# Reading an antibody interface, swap by swap

The target is a DUF4224 domain-containing protein from Alcanivorax, possibly just one domain of it.

Target sequence: MTSMRFLTEAELEHLTGYRAPSCQRRELLTMGIRFFTRPKDGHPVVLHEDVAATQKKSTKGREPAWQKAS

The starting binder is an antibody Fv: VH: QVQLVQSGGEVKKPGASVKVSCKASGYTFTDHGISWVRQAPGQGLEWMGWILPILNAAKYAQKVQGRVSMTIDTHTSTANMELRSLRSDDTAVYYCAKGPKVSDPSKRGDALDVWGQGTTVTVSS VL: DVVMTQSPLSLPVTLGQPASISCRSSQSLLYEGVGDLLSWFQQRPGQSPRRLIYKASNRASGVPDRFSGSGSGTDFTLKISRVEAEDVGVYYCMQDVRYPYTFGGGTKVEIK

In silico complex, binder last:
Amino acid sequence: MTSMRFLTEAELEHLTGYRAPSCQRRELLTMGIRFFTRPKDGHPVVLHEDVAATQKKSTKGREPAWQKAS
Amino acid sequence: QVQLVQSGGEVKKPGASVKVSCKASGYTFTDHGISWVRQAPGQGLEWMGWILPILNAAKYAQKVQGRVSMTIDTHTSTANMELRSLRSDDTAVYYCAKGPKVSDPSKRGDALDVWGQGTTVTVSS
Amino acid sequence: DVVMTQSPLSLPVTLGQPASISCRSSQSLLYEGVGDLLSWFQQRPGQSPRRLIYKASNRASGVPDRFSGSGSGTDFTLKISRVEAEDVGVYYCMQDVRYPYTFGGGTKVEIK
């Protein structure tokens, strides 16, 4: 039986290029990667399989173009 | 014992594509990212992006975004870089290089410790 | 992009004498809790780059102790305490704190 695997903080920092939770969430949205938000501190929680599932559609590796609007 | 061995040099015409392979040995392939770095004749080093095998995800430098694809084959421990719509200014030696263990925070900053031998790509009409 | 500026561009040195190469970044390279994410590479003529220093001051495995790195934040230095003939080549600094990873323009070390 295969266990679900979440990205570590280090993996998430490499994937998004950011350490700050709000920046990480913004980049994940730009990449089209599904995530859940920890209520306590806003850190995104990402399943390993969700990165693989969206890889073909999102390959952005630069600074986000978006500014916070809300 | 850690070794990255690249495919042979290529001569291409403008508009064509090139695929450079990089076979890794001597370490756990999926634990580390693979960067691609190029060097035009007489010029410095330019990072093109990297692929993170454990995440099956790639980051590309903006200059090559849209023209590059980085992929892996975990069965053969091989990373591939394809550059499409080649231009004369893509003439360069292309290197692969091993990155840090992605899941280990203590390895942040331990980048590009082992390099392949380089693959010369010449784009001329 | 983080701009990495090296000086000098060309550094002729006498065998046995010290050499010093400067690298300045347009942004701090400090990664909190880890250190400064600055590496130094040597490229001998006709060869692939070889990593000398990582995290500003850590010598890579197999690198002679005549090579040392120092600095923090935005100002970094690579020193060779006594230059040997095999040290001829081009030296590059690189940051990996933000994408895209960027290199300095290089410093060519030659023996006089």
């Amino acid at each position: 039986m295969t266990s679900m695997r979440f990205l570590t903080e280090a993996e998430l920092e490499h994937l998004t290029g950011y350490r700050a939770p709000s920046c990480q969430r913004r980049e994940l949205l730009t990449m089209g990667i599904r995530f859940f938000t920890r209520p306590k501190d806003g850190h995104p929680v990402v399943l390993h399989e969700d990165v693989a599932a969206t890889q073909k559609k999102s390959t952005k590796g630069r600074e986000p173009a978006w500014q916070k609007a809300s | 014992q850690v070794q990255l061995v690249q495919s042979g040099g290529e001569v291409k015409k403008p508009g064509a594509s090139v695929k450079v392979s990089c076979k890794a040995s001597g370490y756990t392939f999926t634990d580390h990212g693979i960067s691609w770095v190029r060097q035009a004749p007489g010029q410095g080093l330019e990072w093109m992006g990297w692929i993170l095998p454990i995440l099956n995800a790639a980051k590309y430098a903006q200059k090559v975004q849209g023209r590059v694809s980085m992929t892996i084959d975990t069965h053969t421990s091989t990373a591939n870089m394809e550059l499409r719509s080649l231009r004369s200014d893509d003439t360069a030696v292309y290197y692969c290089a091993k990155g840090p263990k992605v899941s280990d925070p203590s390895k942040r900053g331990d980048a590009l410790d082992v390099w392949g031998q380089g693959t010369t790509v010449t784009v001329s009409s | 992009d983080v701009v990495m500026t090296q000086s000098p561009l060309s550094l002729p040195v006498t065998l046995g004498q010290p050499a010093s190469i400067s690298c300045r970044s347009s942004q701090s390279l400090l990664y909190e809790g880890v250190g400064d994410l600055l590496s130094w590479f040597q490229q001998r003529p006709g060869q692939s780059p070889r990593r000398l220093i990582y995290k500003a001051s850590n010598r890579a495995s197999g690198v002679p102790d005549r090579f040392s790195g120092s600095g923090s934040g935005t100002d970094f230095t690579l020193k060779i305490s006594r230059v040997e003939a095999e040290d001829v080549g081009v030296y590059y600094c690189m940051q990996d704190v933000r994408y895209p990873y960027t290199f300095g323009g290089g410093t060519k070390v030659e023996i006089k």

Numbering runs sequentially along each chain. Binder residues are marked HC (heavy chain) or LC (light chain), and unmarked residues belong to the target. Every structure and every effect on binding here comes from computation, not experiment.

The Fv sits over the target helix bearing A10 through T16. CDR-H2 and CDR-H3 converge on H14, with CDR-H2 also reaching L15, E27 and H48, while the light chain meets E13 and the G17–R19 loop. Each variant is built on and compared with the best design so far, the template.

## 1. HC S106F

Problem: HC S106, in CDR-H3, has no steady target contact. Does HC S106F bind better or worse than the template?

Solution: Worse, by prediction, and no reliable pose emerges. With no contact to lose, the cause is unclear.

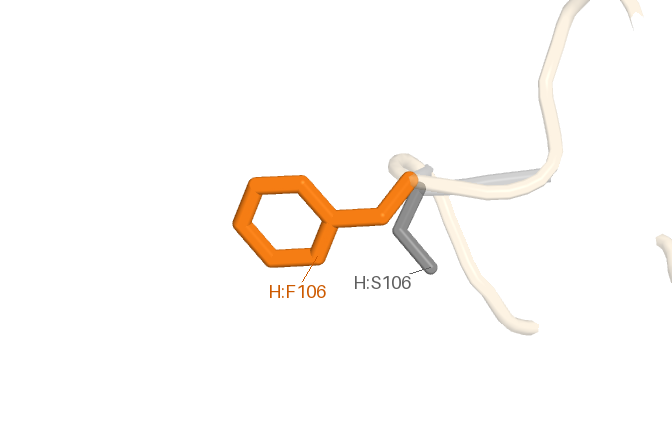
HC S106F on the template's pose, with no target residue nearby; close-ups show old side chains gray, new ones orange and target residues blue. The close-ups each come from a single predicted structure, whose polar contacts are dashed; the text goes by what most predictions agree on, which may be fewer bonds.

## 2. HC N56Q + LC Y99E

Problem: HC N56 grazes A52 and Q55. LC Y99, in CDR-L3, hydrogen-bonds to the H14 backbone and rests against G17. Does this pair raise, lower or preserve binding?

Solution: It sharply lowers predicted binding, leaving the pose uncertain. Trading an aromatic ring for a charge could be costly, but neither swap is isolated.

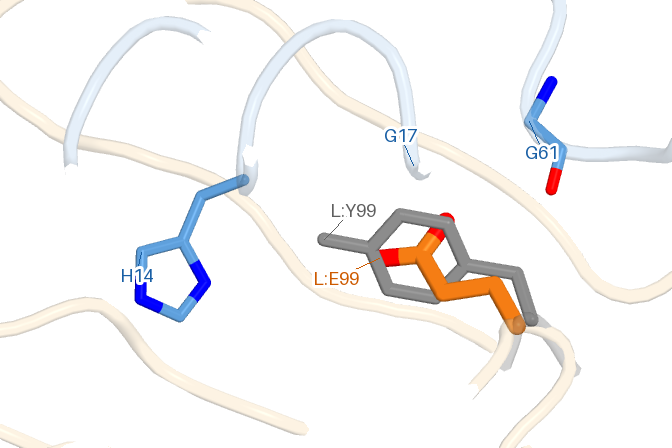
LC Y99E on the template's pose, with H14, G17 and G61.

## 3. HC V102N

Problem: HC V102, in CDR-H3, lies against E11 and H14. Is binding preserved with asparagine there?

Solution: No, predicted binding is greatly reduced, with no dependable pose. A polar amide probably substitutes poorly for valine's compact, nonpolar surface.

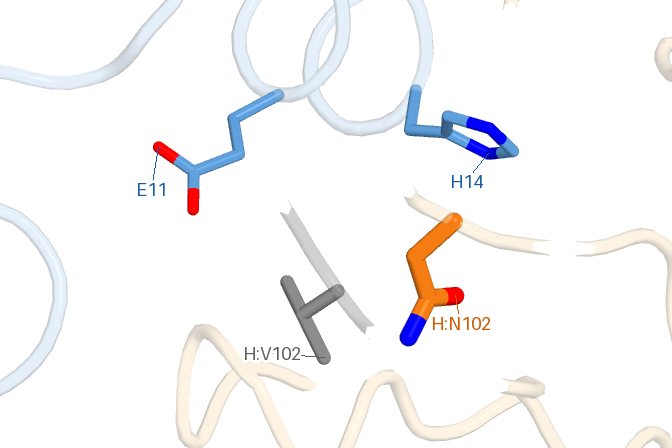
HC V102N with E11 and H14.

## 4. HC N56G

Problem: HC N56, in CDR-H2, only brushes A52 and Q55. Is HC N56G likely to be harmful?

Solution: No, likely beneficial, and this variant becomes the template. Glycine just skims Q55, while HC V102 loses its E11 contact and HC R108 its hydrogen bond to H14. Those losses don't explain a gain; perhaps a smaller residue lets the loop settle.

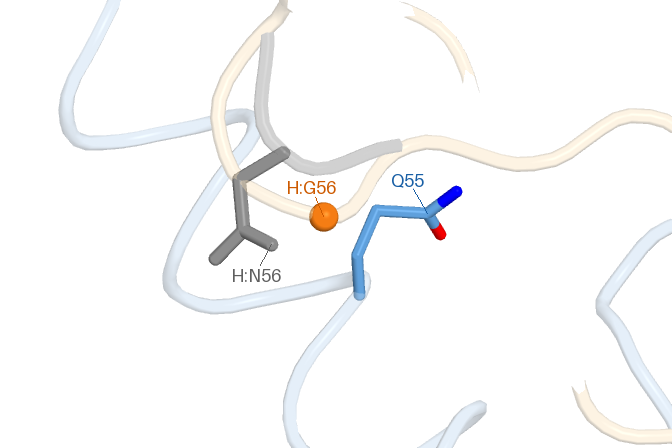
HC N56G with Q55, the old binder overlaid on the new pose.

## 5. HC R108W

Problem: HC R108, in CDR-H3, leans on H14. Does tryptophan make the association less stable?

Solution: Yes, much less stable in the model, which finds no convincing pose. A rigid ring may fit badly where flexible, positive arginine borders an acidic helix.

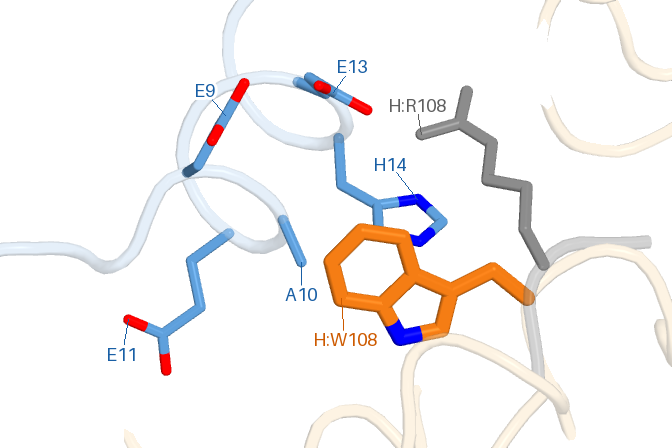
HC R108W on the template's pose, with E9, A10, E11, E13 and H14.

## 6. HC L52T + LC D96T

Problem: HC L52, in CDR-H2, sits against H14, while LC D96, in CDR-L3, has no lasting target contact. Is swapping both worth it?

Solution: Probably, yes. A gain is predicted, and both swaps join the template. HC T52 keeps the packing and adds a hydrogen bond to H14, a natural partner for a hydroxyl. LC T96 still makes no steady contact.

Elsewhere, HC W50 gains L15, the HC A58 backbone bonds to Q55, and HC V102 regains E11. HC S103 lets go of E11, and HC R108 of H14. This variant alone can't divide the credit.

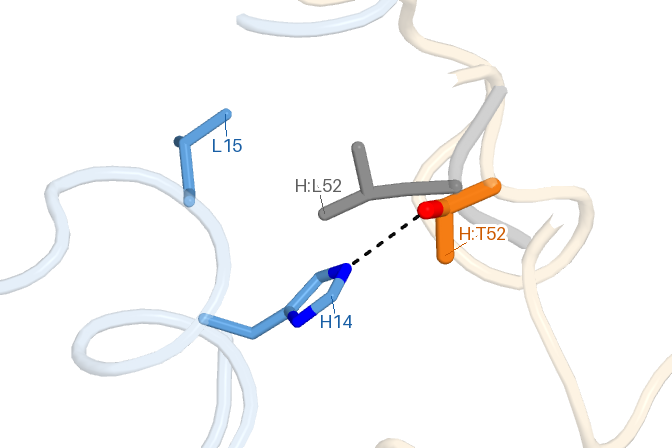
HC L52T with H14 and L15.

## 7. HC S106F

Problem: HC S106 still has no steady contact. On the updated template, does HC S106F bind better or worse?

Solution: Much worse, by prediction. Phenylalanine finds no stable partner either, so contacts offer no explanation. Its bulk may disturb CDR-H3's shape.

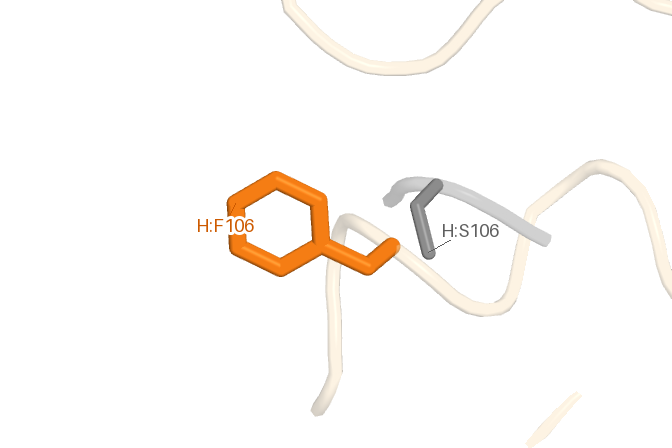
HC S106F, with no target residue close enough to draw.

## 8. HC A57L

Problem: HC A57, in CDR-H2, lightly touches L15, V51, Q55 and W66. Does leucine raise, lower or preserve binding?

Solution: It lowers predicted binding steeply. Leucine presses against L15 and Q55, and HC P105 picks up E13, but the pose shifts. The hydrogen bonds from HC T52 to H14 and HC I54 to H48 disappear, as does HC V102's contact with E11. The space seems too tight for leucine.

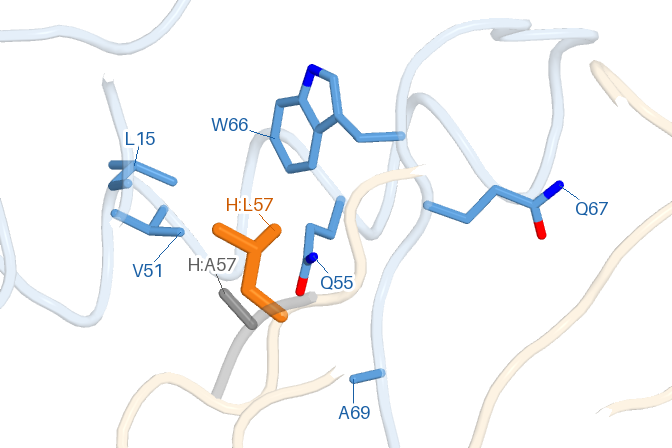
HC A57L with L15, V51, Q55, W66, Q67 and A69.

## 9. HC G33P

Problem: HC G33, in CDR-H1, makes no consistent target contact. Is binding preserved with proline?

Solution: Preserved and improved, the model says, so the template takes this swap. Proline nestles against H14, and the HC L55 backbone gains a hydrogen bond to H48. The ring plausibly fills a gap while stiffening the loop.

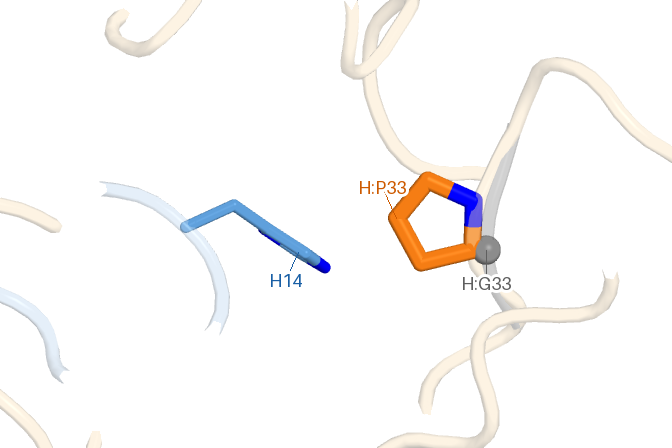
HC G33P with H14.

## 10. LC Y31N

Problem: LC Y31, in CDR-L1, hydrogen-bonds to E13 and lies against both E13 and R19. Is asparagine likely to be harmful?

Solution: Yes, likely harmful. Asparagine keeps the hydrogen bond but loses the packing. HC R108 gains packing and a salt bridge with E13, yet HC L55 loses its H48 bond and HC A57 its packing on Q55. Tyrosine's broad ring apparently matters too.

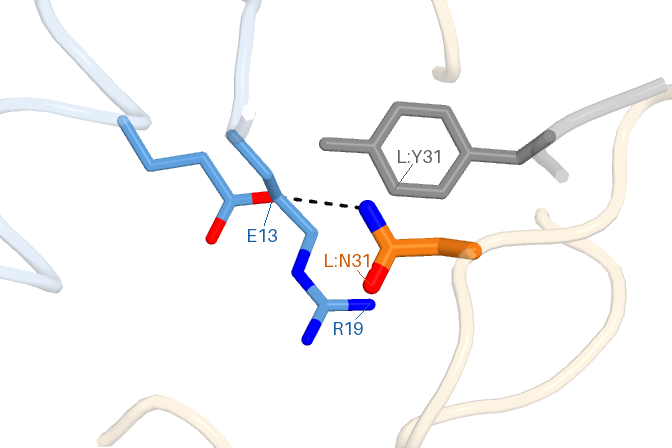
LC Y31N with E13 and R19.

## 11. HC G56A

Problem: HC G56 makes glancing contact with H48 and Q55. Does alanine make the association less stable?

Solution: No, predicted stability is about the same, and the template keeps glycine. Alanine grazes Q55, and HC L55 loses its H48 bond. Smallness may count for more here than glycine's special flexibility.

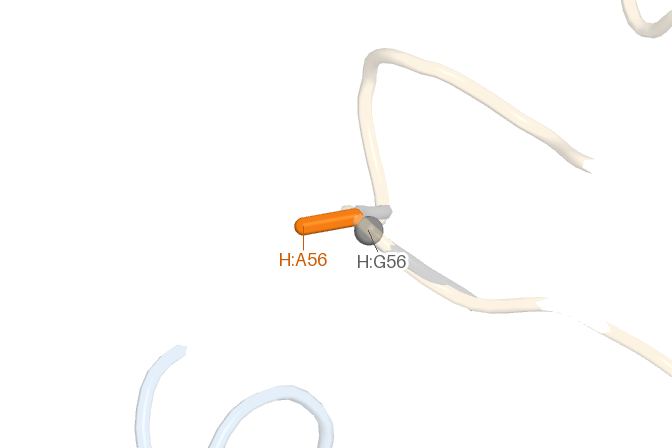
HC G56A, with no target residue near enough to show.

## 12. HC L55F + LC Y99F

Problem: HC L55 tucks against L7, E11 and L15, its backbone bonding to H48. LC Y99 now hydrogen-bonds to H14's side chain and backbone and contacts H14, T16 and G17. Are two phenylalanines worth it?

Solution: Probably not; binding is predicted to plunge, and the pose is unresolved. Crowding at HC 55, the missing hydroxyl at LC 99, or both could be responsible.

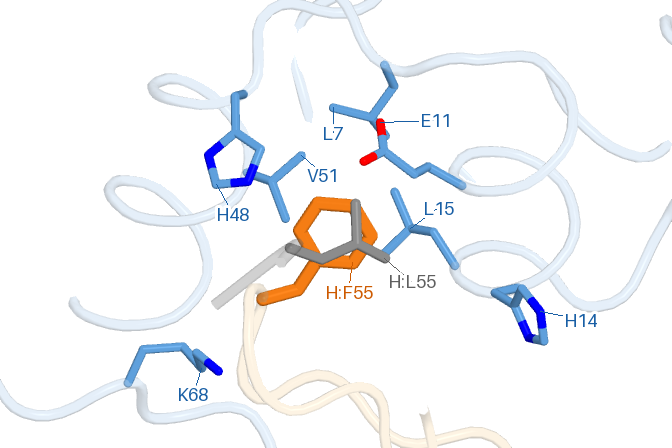
HC L55F with L7, E11, H14, L15, H48, V51 and K68.

## 13. HC W50V + HC T52A

Problem: HC W50, in CDR-H2, covers H14 and L15, while HC T52 touches and hydrogen-bonds to H14. Does the double swap bind better or worse?

Solution: Far worse, by prediction. Valine hardly reaches H14, and alanine touches it without a hydrogen bond. HC L55 gains H14 contact, but hydrogen bonds vanish from HC L55 to H48, HC A58 to Q55 and HC K59 to L15. Shrinking both side chains probably loosens CDR-H2's grip, though their shares are unknown.

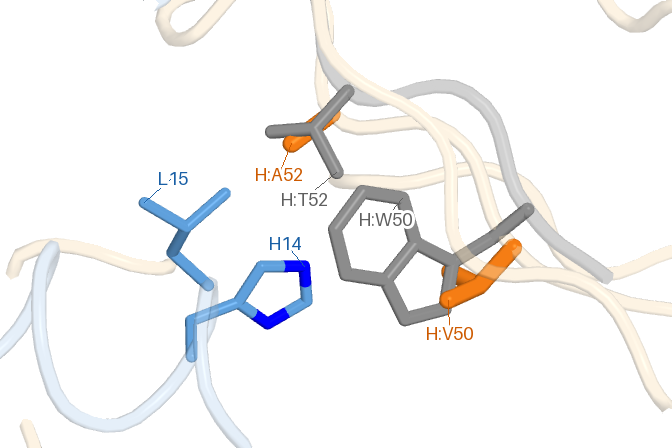
HC W50V + HC T52A with H14 and L15.

## 14. HC R108D + LC Y31K

Problem: HC R108 now rests on G17, and LC Y31 spans E13 and R19. Does this pair raise, lower or preserve binding?

Solution: It lowers predicted binding heavily, with no trustworthy pose. Aspartate might repel the helix's glutamates and lysine might repel R19, but the effects can't be separated.

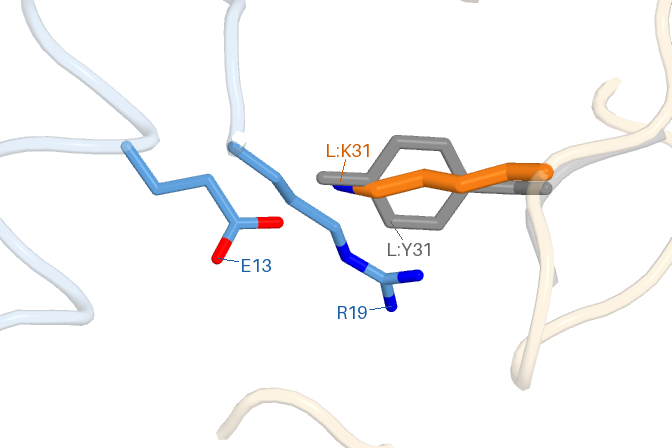
LC Y31K on the template's pose, with E13 and R19.

## 15. HC T52L

Problem: HC T52 contacts H14 and hydrogen-bonds to it. Is binding preserved if the original leucine returns?

Solution: No, modelled binding is much reduced. Leucine only brushes H14 and L15. HC R108 regains H14, but HC P33 loses it, HC W50 loses L15, and HC L55 loses its H48 bond. With LC T96 unchanged, this isolates threonine's value in the present template, probably its small size and hydroxyl.

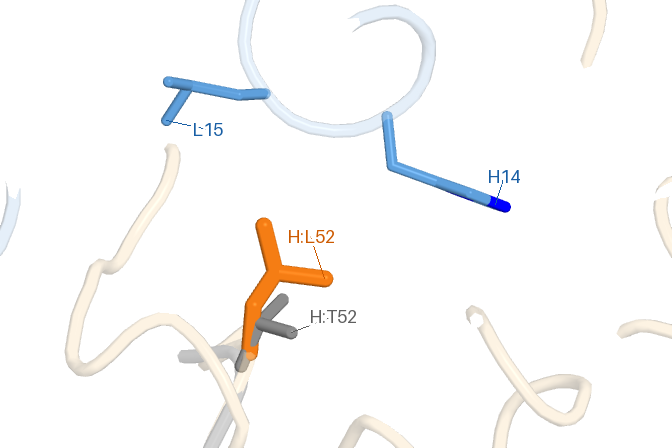
HC T52L with H14 and L15.

## 16. HC V102Q

Problem: HC V102 sits against E11 and H14. Is glutamine likely to be harmful?

Solution: Yes, likely very harmful, and no firm pose appears. Both amides fare badly here, suggesting a preference for compact, nonpolar packing.

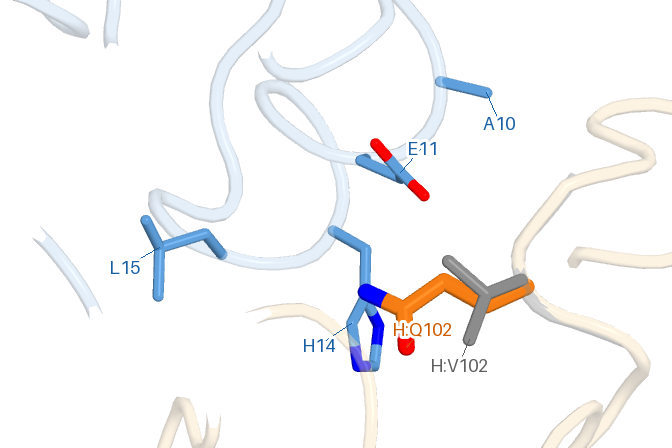
HC V102Q on the template's pose, with A10, E11, H14 and L15.

## 17. LC Y31I

Problem: LC Y31 bonds to E13 and lies along E13 and R19. Does isoleucine make the association less stable?

Solution: Yes, far less stable in the prediction. Isoleucine holds no steady contact, the pose moves, and HC I54 and HC L55 both lose their H48 bonds. Asparagine at least kept the E13 bond, which may explain its smaller penalty.

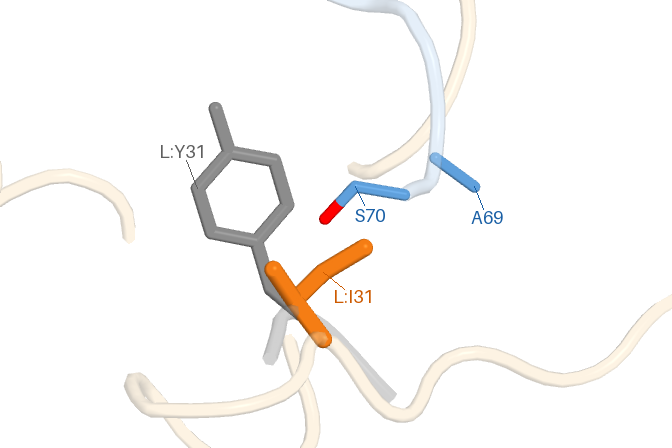
LC Y31I with A69 and S70, the old binder overlaid on the new pose.

## What this target wants

The best design overall comes from variant 9 and carries HC G33P + HC L52T + HC N56G + LC D96T: VH: QVQLVQSGGEVKKPGASVKVSCKASGYTFTDHPISWVRQAPGQGLEWMGWITPILGAAKYAQKVQGRVSMTIDTHTSTANMELRSLRSDDTAVYYCAKGPKVSDPSKRGDALDVWGQGTTVTVSS VL: DVVMTQSPLSLPVTLGQPASISCRSSQSLLYEGVGDLLSWFQQRPGQSPRRLIYKASNRASGVPDRFSGSGSGTDFTLKISRVEAEDVGVYYCMQTVRYPYTFGGGTKVEIK

It is predicted to bind far better than the start, with moderate confidence in the interface.

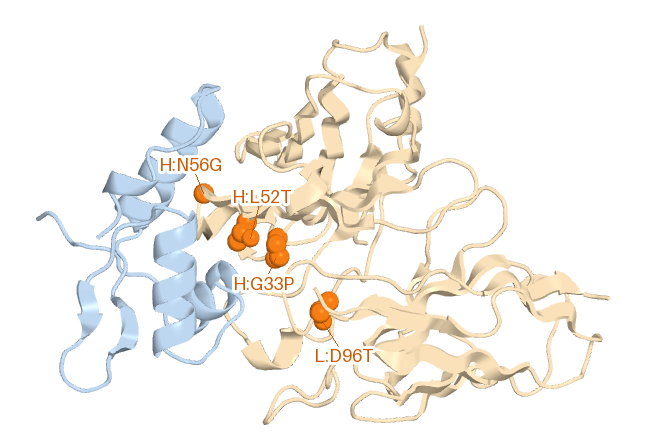
The final complex, target pale blue and binder pale orange, with changed side chains as orange spheres.

The predictions favor surrounding H14 with proline at HC 33, a small hydrogen-bonding threonine at HC 52 and nonpolar valine at HC 102. HC W50 and LC Y99 complete that pocket, though each is changed only in a pair.

Nearby, they favor tyrosine at LC 31, offering both a ring and a hydroxyl to the E13–R19 patch, and small residues at HC 56 and HC 57. The model also retains HC L55 against L7, E11 and L15, CDR-H2's backbone bonds to H48 and Q55, and the salt bridge from HC K59 to E27.

They argue against added bulk at HC 57, aromatics at HC 106 or HC 108, amides at HC 102, and leucine at HC 52.